# A helical minibinder against a Georgenia carboxymuconolactone decarboxylase family protein

The starting design is a 71-residue minibinder that lays two helices, joined by a loop, against a mostly helical surface of a carboxymuconolactone decarboxylase family protein from Georgenia. All structures and binding outcomes here are computed by a model, and none is measured experimentally.

Target sequence: MAAERQGVSRRLMELVNVRASQLNGCARCLDEHIPRALEAGETIQRIGVLPAWRETRLFDEVERAALEITESVTQDSGHLADDDRRRLREVLGDERFSLVAWIAITINSYNRVSILSGHQPRHRD

Starting binder: MTEKEKRKARIRAYKRIAKAGKKNLYGLLKILDATRGNYSPGTYEAIREIINMRIDQVDEMKEEFDELLAQ

Here is the predicted structure of the unmutated complex.
């Protein structure tokens, strides 16, 4: 995966995908991406507490930066105060910042398409 | 219209939404290409791959709708 060569693991990508999908309330997206996150090395514990990520130390500096960007793109149209943008670019570097931003932008697009098209989780028995 | 015809019409409407979503993703590729100079070659390739992965997800969604229409 080209993103991994640029320092964005599949696990970090899926963390962004899951968080945006939680915020937008996309049931099919969560059903799709949570298993992918677990396959990429996430845990049920981390996924379960993800909505409260600011309150816990379970997410490292890079993951917290990605989550801040994800919440900005999803809930604030991508707005970041100048000091926050500078800090986040320092943590991630320009390449990872751009990749995280585009992952967040595109999962938001997919969330809207999935929700508006009535796409539902499949039963798994 | 019968209930079966109503259900299929609804699924076709969903497919049109997915098709529009795919078209929007192709628009993002055009924006990426127009701003290519802002990225290193490696970063450009990674962003392009991410957009294509979303296009593939929409194509999978359309295939699921086609399966439902065949019922």
């Amino acid at each position: 995966m080209a993103a991994e060569r640029q320092g964005v693991s599949r696990r970090l990508m899926e963390l962004v995908n899951v968080r945006a999908s939680q915020l937008n309330g996309c049931a099919r997206c969560l059903d799709e991406h949570i298993p992918r996150a677990l396959e990429a090395g996430e845990t049920i514990q981390r996924i379960g507490v993800l909505p409260a990520w600011r309150e816990t130390r379970l997410f490292d500096e890079v993951e917290r930066a990605a989550l801040e960007i994800t919440e900005s793109v999803t809930q604030d149209s991508g707005h970041l105060a100048d000091d926050d943008r500078r800090r986040l670019r320092e943590v991630l570097g320009d390449e990872r910042f751009s990749l995280v931003a585009w992952i967040a932008i595109t999962i938001n697009s997919y969330n809207r398409v999935s929700i508006l098209s009535g796409h539902q989780p499949r039963h798994r028995d | 219209m019968t209930e079966k015809e109503k259900r299929k019409a609804r699924i076709r409407a969903y497919k049109r939404i997915a098709k529009a979503g795919k078209k929007n993703l192709y628009g993002l590729l055009k924006i990426l290409d127009a701003t290519r100079g802002n990225y290193s070659p490696g970063t450009y390739e990674a962003i392009r791959e991410i957009i294509n992965m979303r296009i593939d997800q929409v194509d999978e969604m359309k295939e699921e709708f086609d399966e439902l229409l065949a019922q």

Binder helix 2 makes most of the contacts. Its early turns lie against the target's N-terminus and Trp102, its Arg54 and Gln57 form hydrogen bonds in the middle, and its far end meets target Tyr110, His119 and Arg122. Binder helix 1 touches target Trp102 and the stretch from Leu116 to Gly118. Each candidate is made from the best design so far and compared with it, and substitutions always refer to the binder.

## Around target Trp102 and His119

The first candidate combines p.Tyr39Ser, p.Met61His and p.Phe65Tyr, and it ranks worse. In the binder's loop, Ser39 gives up the tyrosine's hydrogen bond to target Trp102 and its contact with Ser98. On helix 2, His61 hydrogen-bonds to target Arg28, Glu32 and His119 but leaves Val113 and Ser114, while Tyr65 bonds to target Ser117. The new polar contacts apparently do not repay what is lost, though no single substitution can be blamed. The starting design stays.

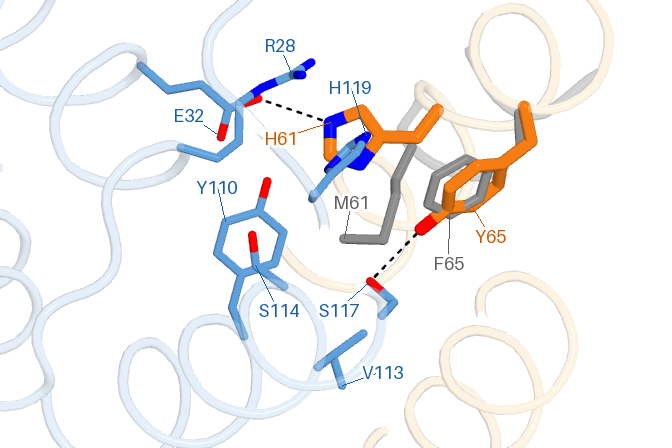
Close-up of p.Met61His and p.Phe65Tyr with target Arg28, Glu32, Ser117 and His119, showing old side chains in gray, new ones in orange and target residues in blue. Each close-up shows one of several predicted models, with close polar atoms joined by dashes; only those that persist from model to model count as bonds in the text.

The substitution p.Leu32Val, in helix 1, is predicted to improve binding. The leucine has no consistent contact with the target, whereas the valine rests against target Trp102. On helix 2, Glu49 gains a hydrogen bond to the backbone of target Ala3, and Ile50 reaches target Leu99. A shorter side chain may let the binder settle more closely. Val32 is carried forward.

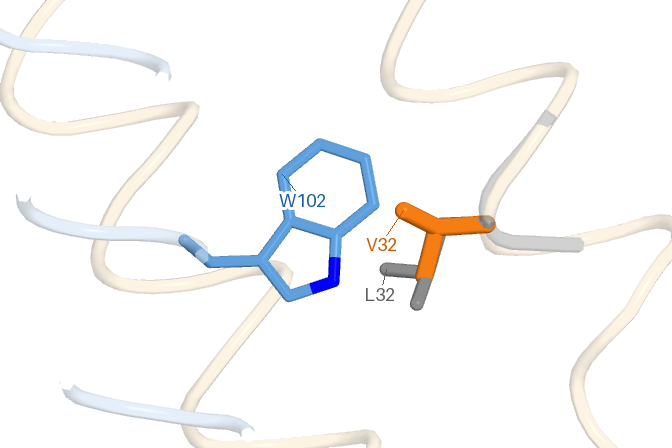
Position 32 in p.Leu32Val, with target Trp102.

With p.Met61Phe, the predicted effect is negative. The ring touches the same target residues as the methionine (Tyr110, Val113, Ser114 and His119), but binder Ile17 loses contact with target Ser117. A rigid ring may fit this spot less well than a flexible chain, so Met61 stays.

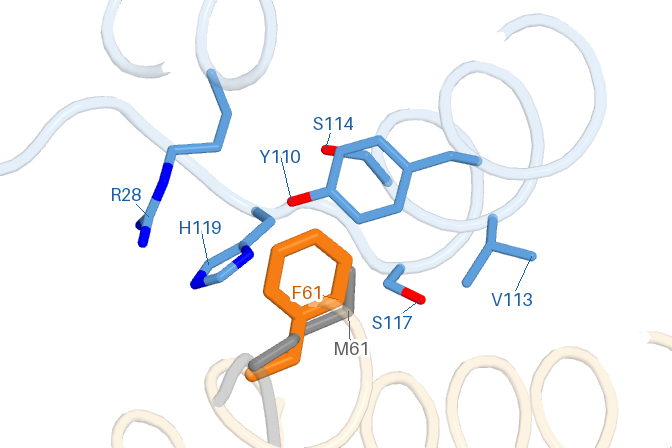
The substitution p.Met61Phe among target Tyr110, Val113, Ser114 and His119.

Next, p.Ile47Val leaves the ranking about the same. Both branched, nonpolar side chains lie against target Trp102 from helix 2, so isoleucine's extra carbon seems to matter little. The best design so far keeps Ile47.

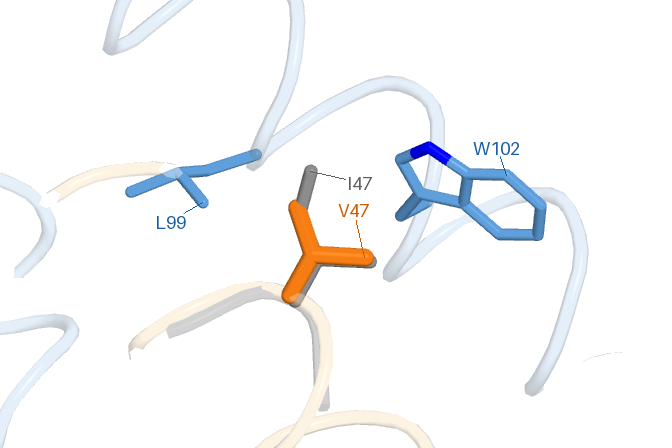
A view of p.Ile47Val beside target Leu99 and Trp102.

## The central surface around target Thr106

The candidate carrying p.Leu25Phe ranks better. From helix 1, the leucine only grazes target Ser109, while the phenylalanine lies across target Thr106, Ser109 and Tyr110. The broad ring probably fills space that leucine leaves open. Binder Met53 also gains contact with target Met1, although binder Tyr39 slips off Ser98. Phe25 joins the best design so far.

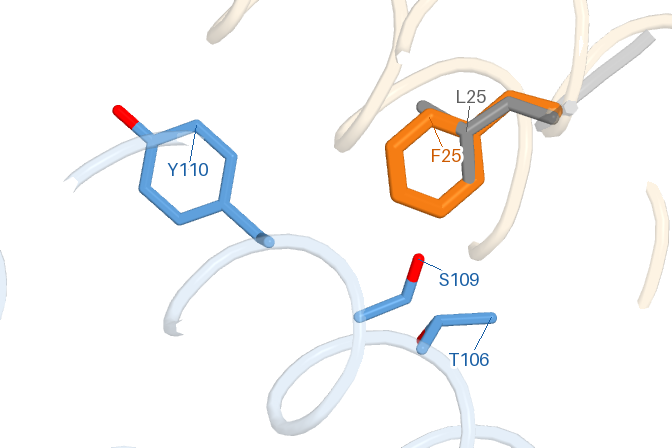
Position 25 in p.Leu25Phe, with target Thr106, Ser109 and Tyr110.

Together, p.Ala20Gly, p.Leu28Tyr and p.Thr43Val are predicted to improve binding. In helix 1, Tyr28 keeps the leucine's contact with target Trp102 and extends to Ile105, Thr106 and Ser109. In helix 2, Val43 trades a hydrogen bond to target Gln6 for packing against Gln6 and Glu95. Position 20 has no regular target contact before or after. The recently gained contacts of binder Ile50 and Met53 disappear. Wider coverage by the tyrosine is a plausible reason for the gain, but no substitution is tested alone, and all three are carried forward.

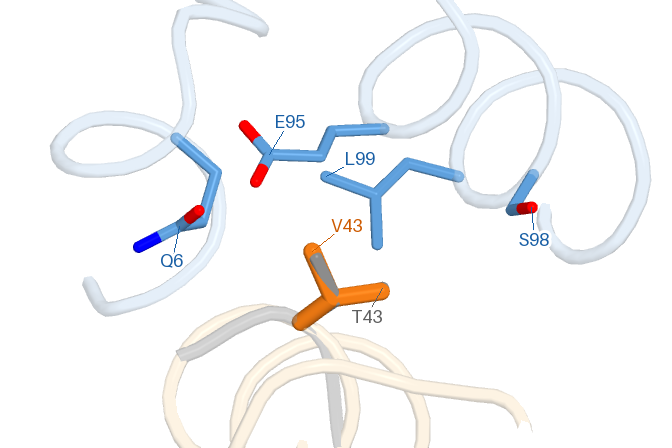
The substitution p.Thr43Val near target Gln6, Glu95, Ser98 and Leu99.

The predicted effect of p.Arg54Thr is negative. From the middle of helix 2, arginine hydrogen-bonds to target Asn17, Thr106 and the backbone of Ile103, and also packs against Thr106 and Ile107. Threonine merely touches target Thr106 and Tyr110 and is probably too short to replace that network. Nonpolar contacts appear elsewhere, but a salt bridge that binder Glu60 has by now formed with target Arg36 breaks. Arg54 is retained.

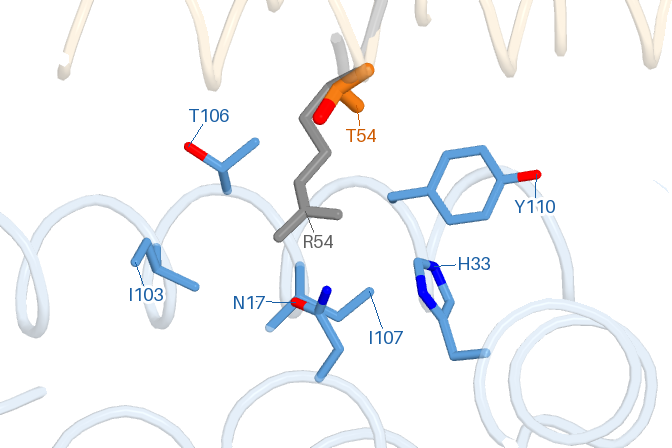
A view of p.Arg54Thr with target Asn17, Ile103, Thr106, Ile107 and Tyr110.

## The edges at target Ser117 and the N-terminus

Introducing p.Tyr14Thr gives a candidate that ranks worse. The tyrosine on helix 1 covers target Ser117 and Gly118, whereas threonine reaches only Ser117. Neighboring binder Ile17 loses its own contact with Ser117. This edge seems to need the reach of a large side chain, and Tyr14 stays.

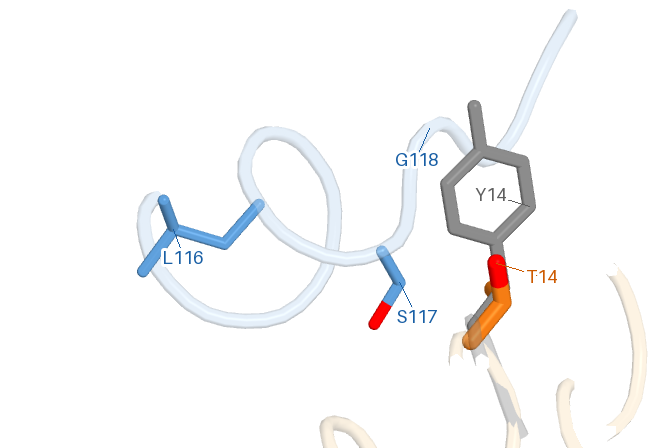
Position 14 in p.Tyr14Thr, with target Leu116, Ser117 and Gly118.

The combination of p.Ile17Leu, p.Phe25Leu and p.Glu49Leu is predicted to impair binding severely. Leu17 holds target Leu116 but not Ser117, and Leu25 only brushes the surface that the phenylalanine covers. Leu49 cannot make glutamate's hydrogen bonds to the backbone of target Ala2 and Ala3. Reversing the earlier gain at position 25 probably contributes, but the shares of the loss cannot be separated. None of the three is kept.

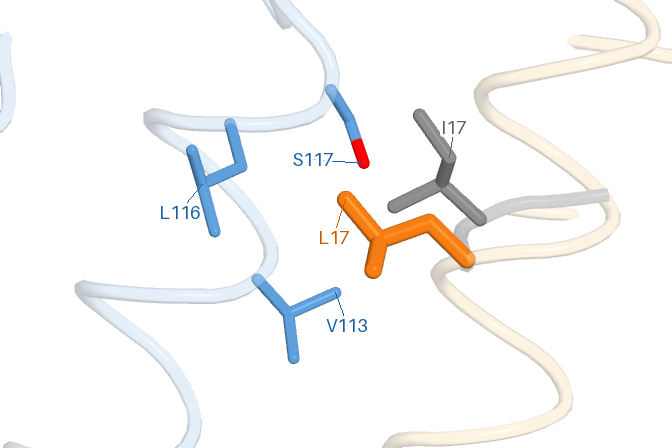
The substitution p.Ile17Leu beside target Val113, Leu116 and Ser117.

A candidate with p.Ile17Thr, p.Tyr28Arg and p.Glu64Leu ranks far worse. The model cannot place it on the target with confidence, so its contacts cannot be read. Chemically, it makes a nonpolar contact with target Leu116 more polar, puts a charge where a ring covers target Trp102 and Ile105, and removes the acid that pairs with target Arg28. Any of these could contribute, and the candidate is dropped.

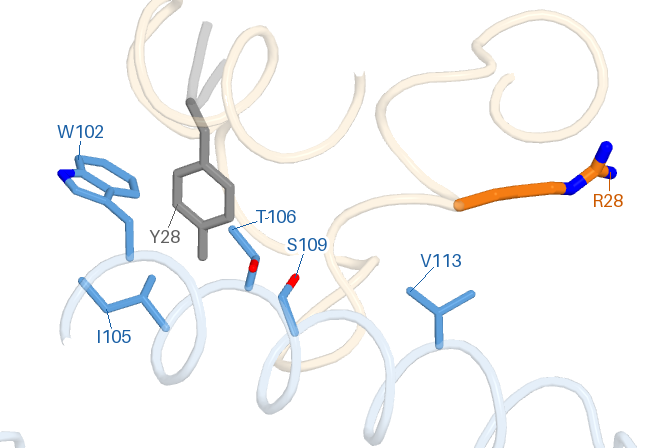
A view of p.Tyr28Arg, with the variant laid onto the earlier design's pose, near target Trp102, Ile105, Thr106 and Ser109.

For p.Tyr14Asp, p.Val43Arg and p.Arg54Gln together, the predicted effect is strongly negative. Arg43 forms a salt bridge with target Glu95, but Asp14 no longer reaches target Gly118, and Gln54 makes none of the arginine's hydrogen bonds. Binder Tyr39 also loses its bond to target Trp102. The losses at positions 14 and 54 resemble those seen with threonine and may outweigh the new charge pair. The best design so far is unchanged.

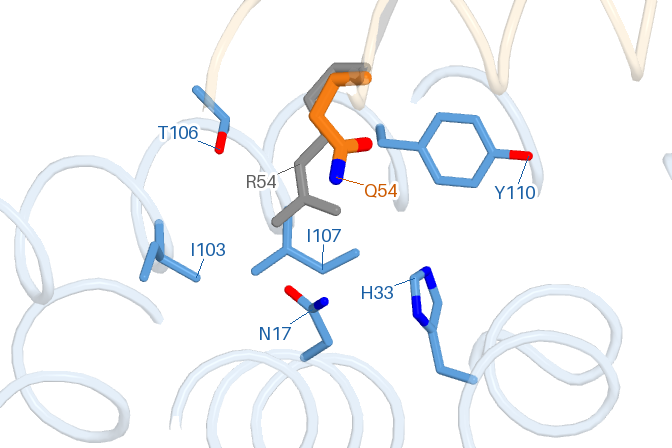
Position 54 in p.Arg54Gln, with target Asn17, Ile103, Thr106 and Tyr110.

On its own, p.Glu49Ile ranks far worse. The glutamate on helix 2 lies against target Met1 and Ala2 and bonds to the backbone of Ala2 and Ala3, while isoleucine finds no stable contact. The binder shifts on the target, separating its Tyr28 from target Ser109 and its Glu60 from target Arg36. This suggests that Glu49, which stays, helps fix the whole pose by accepting hydrogen bonds from exposed backbone.

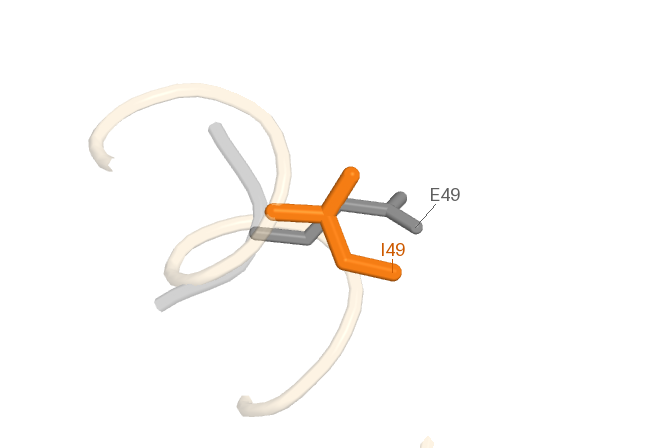
The substitution p.Glu49Ile, with the old binder laid onto the new pose and no target residue close enough to be drawn.

## The flanks at target Tyr110, Trp102 and Arg28

The substitution p.Met61Asn is predicted to impair binding. Asparagine hydrogen-bonds to target Tyr110 and still touches His119, but it abandons Val113 and Ser114, and binder Phe65 comes away from target Ser117. As with histidine, a polar bond comes at the expense of packing, which probably matters more here. Met61 is kept.

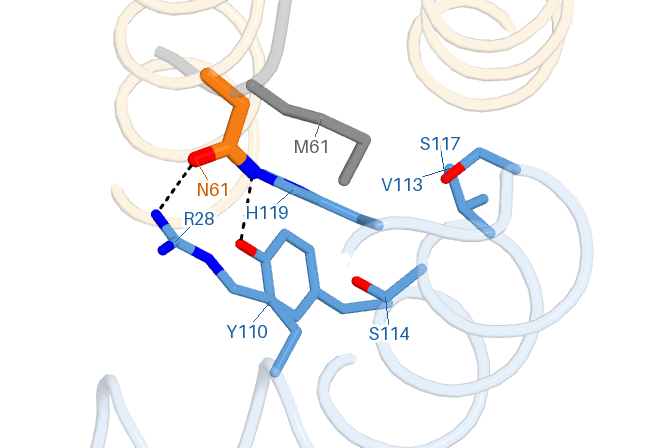
A view of p.Met61Asn among target Tyr110, Val113, Ser114 and His119.

With p.Val32Phe, the candidate ranks worse. Phenylalanine contacts target Trp102 just as valine does, and binder Tyr28 even gains a hydrogen bond to target Ser109, so the contacts do not explain the result. Since valine also ranks above leucine, the position may simply suit a compact side chain. Val32 remains.

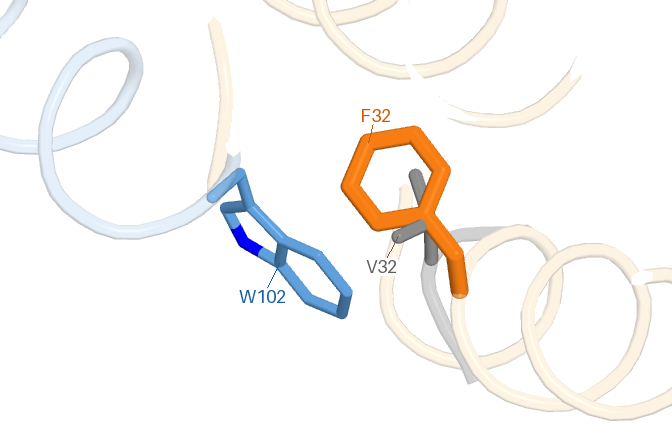
Position 32 in p.Val32Phe, with target Trp102.

Combining p.Ala18Val, p.Phe25Tyr and p.Met61Trp has a strongly negative predicted effect. On helix 1, Val18 makes fuller contact with target Val113, and Tyr25 bonds to the backbone of target Thr106 and Tyr110. Trp61 keeps the methionine's partners. However, binder Gln57 loses its hydrogen bond to target His33, and binder Glu60 its salt bridge to Arg36. Three larger side chains may crowd the interface and displace helix 2, though none is isolated. The candidate is set aside.

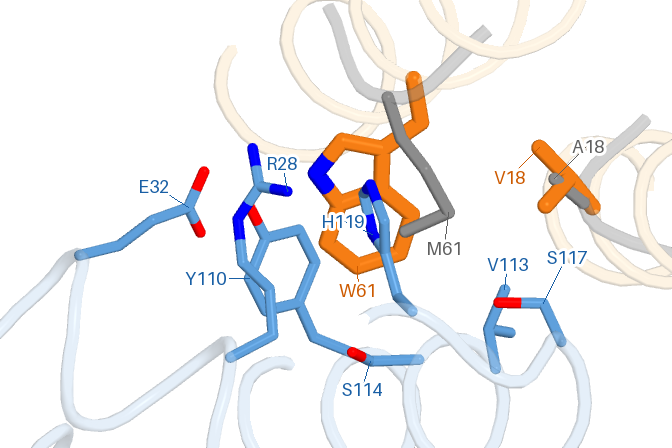
The substitutions p.Met61Trp and p.Ala18Val near target Tyr110, Val113, Ser114, Ser117 and His119.

The candidate with p.Glu64Tyr ranks worse. Late in helix 2, glutamate forms a salt bridge with target Arg28 and a hydrogen bond with His119, whereas tyrosine only leans on His119. Binder Tyr14 and Glu60 also lose their contacts with target Gly118 and Arg36, respectively. This arginine-rich rim appears to prefer an acid, and Glu64 stays.

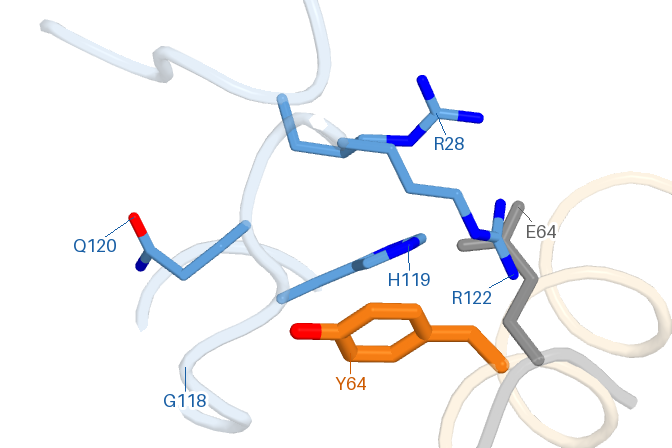
A view of p.Glu64Tyr with target Arg28, His119 and Arg122.

## The complete interface

The best design overall carries p.Ala20Gly, p.Leu25Phe, p.Leu28Tyr, p.Leu32Val and p.Thr43Val. It ranks far better than the starting design, and its interface is predicted with confidence.

Final binder: MTEKEKRKARIRAYKRIAKGGKKNFYGYLKIVDATRGNYSPGVYEAIREIINMRIDQVDEMKEEFDELLAQ

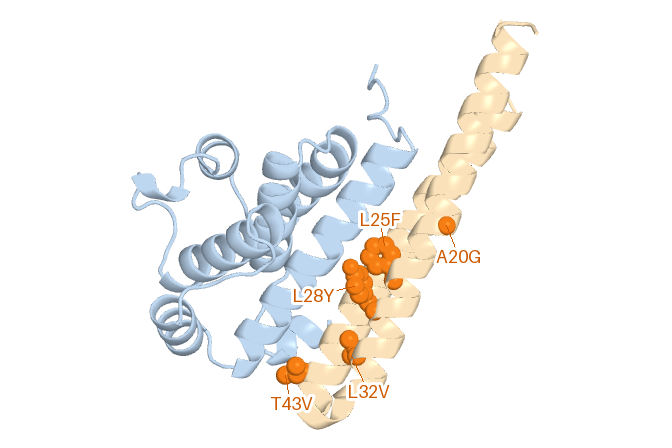
The whole final complex, with the target in pale blue, the binder in pale orange and the side chains that differ from the start as orange spheres.

The predictions favor close packing along the target helix from Trp102 to Tyr110. Binder Phe25 supplies a ring there, as does Tyr28, although its benefit is seen only in combination. Beside target Trp102, a compact valine does best of those tried at binder position 32, and either isoleucine or valine serves at 47. Toward target Val113 and Ser117, the predictions favor a flexible, nonpolar methionine at binder position 61 and a large side chain such as tyrosine at 14.

They also favor three polar anchors on the binder: Glu49 against the target's N-terminal backbone, the long Arg54 reaching target Asn17, Ile103 and Thr106, and Glu64 facing target Arg28 and His119. The changes to avoid, by these predictions, are shortening Arg54 or Tyr14, replacing either glutamate with a hydrophobic residue, adding bulk at position 32, and exchanging Met61 for a ring or a short polar side chain.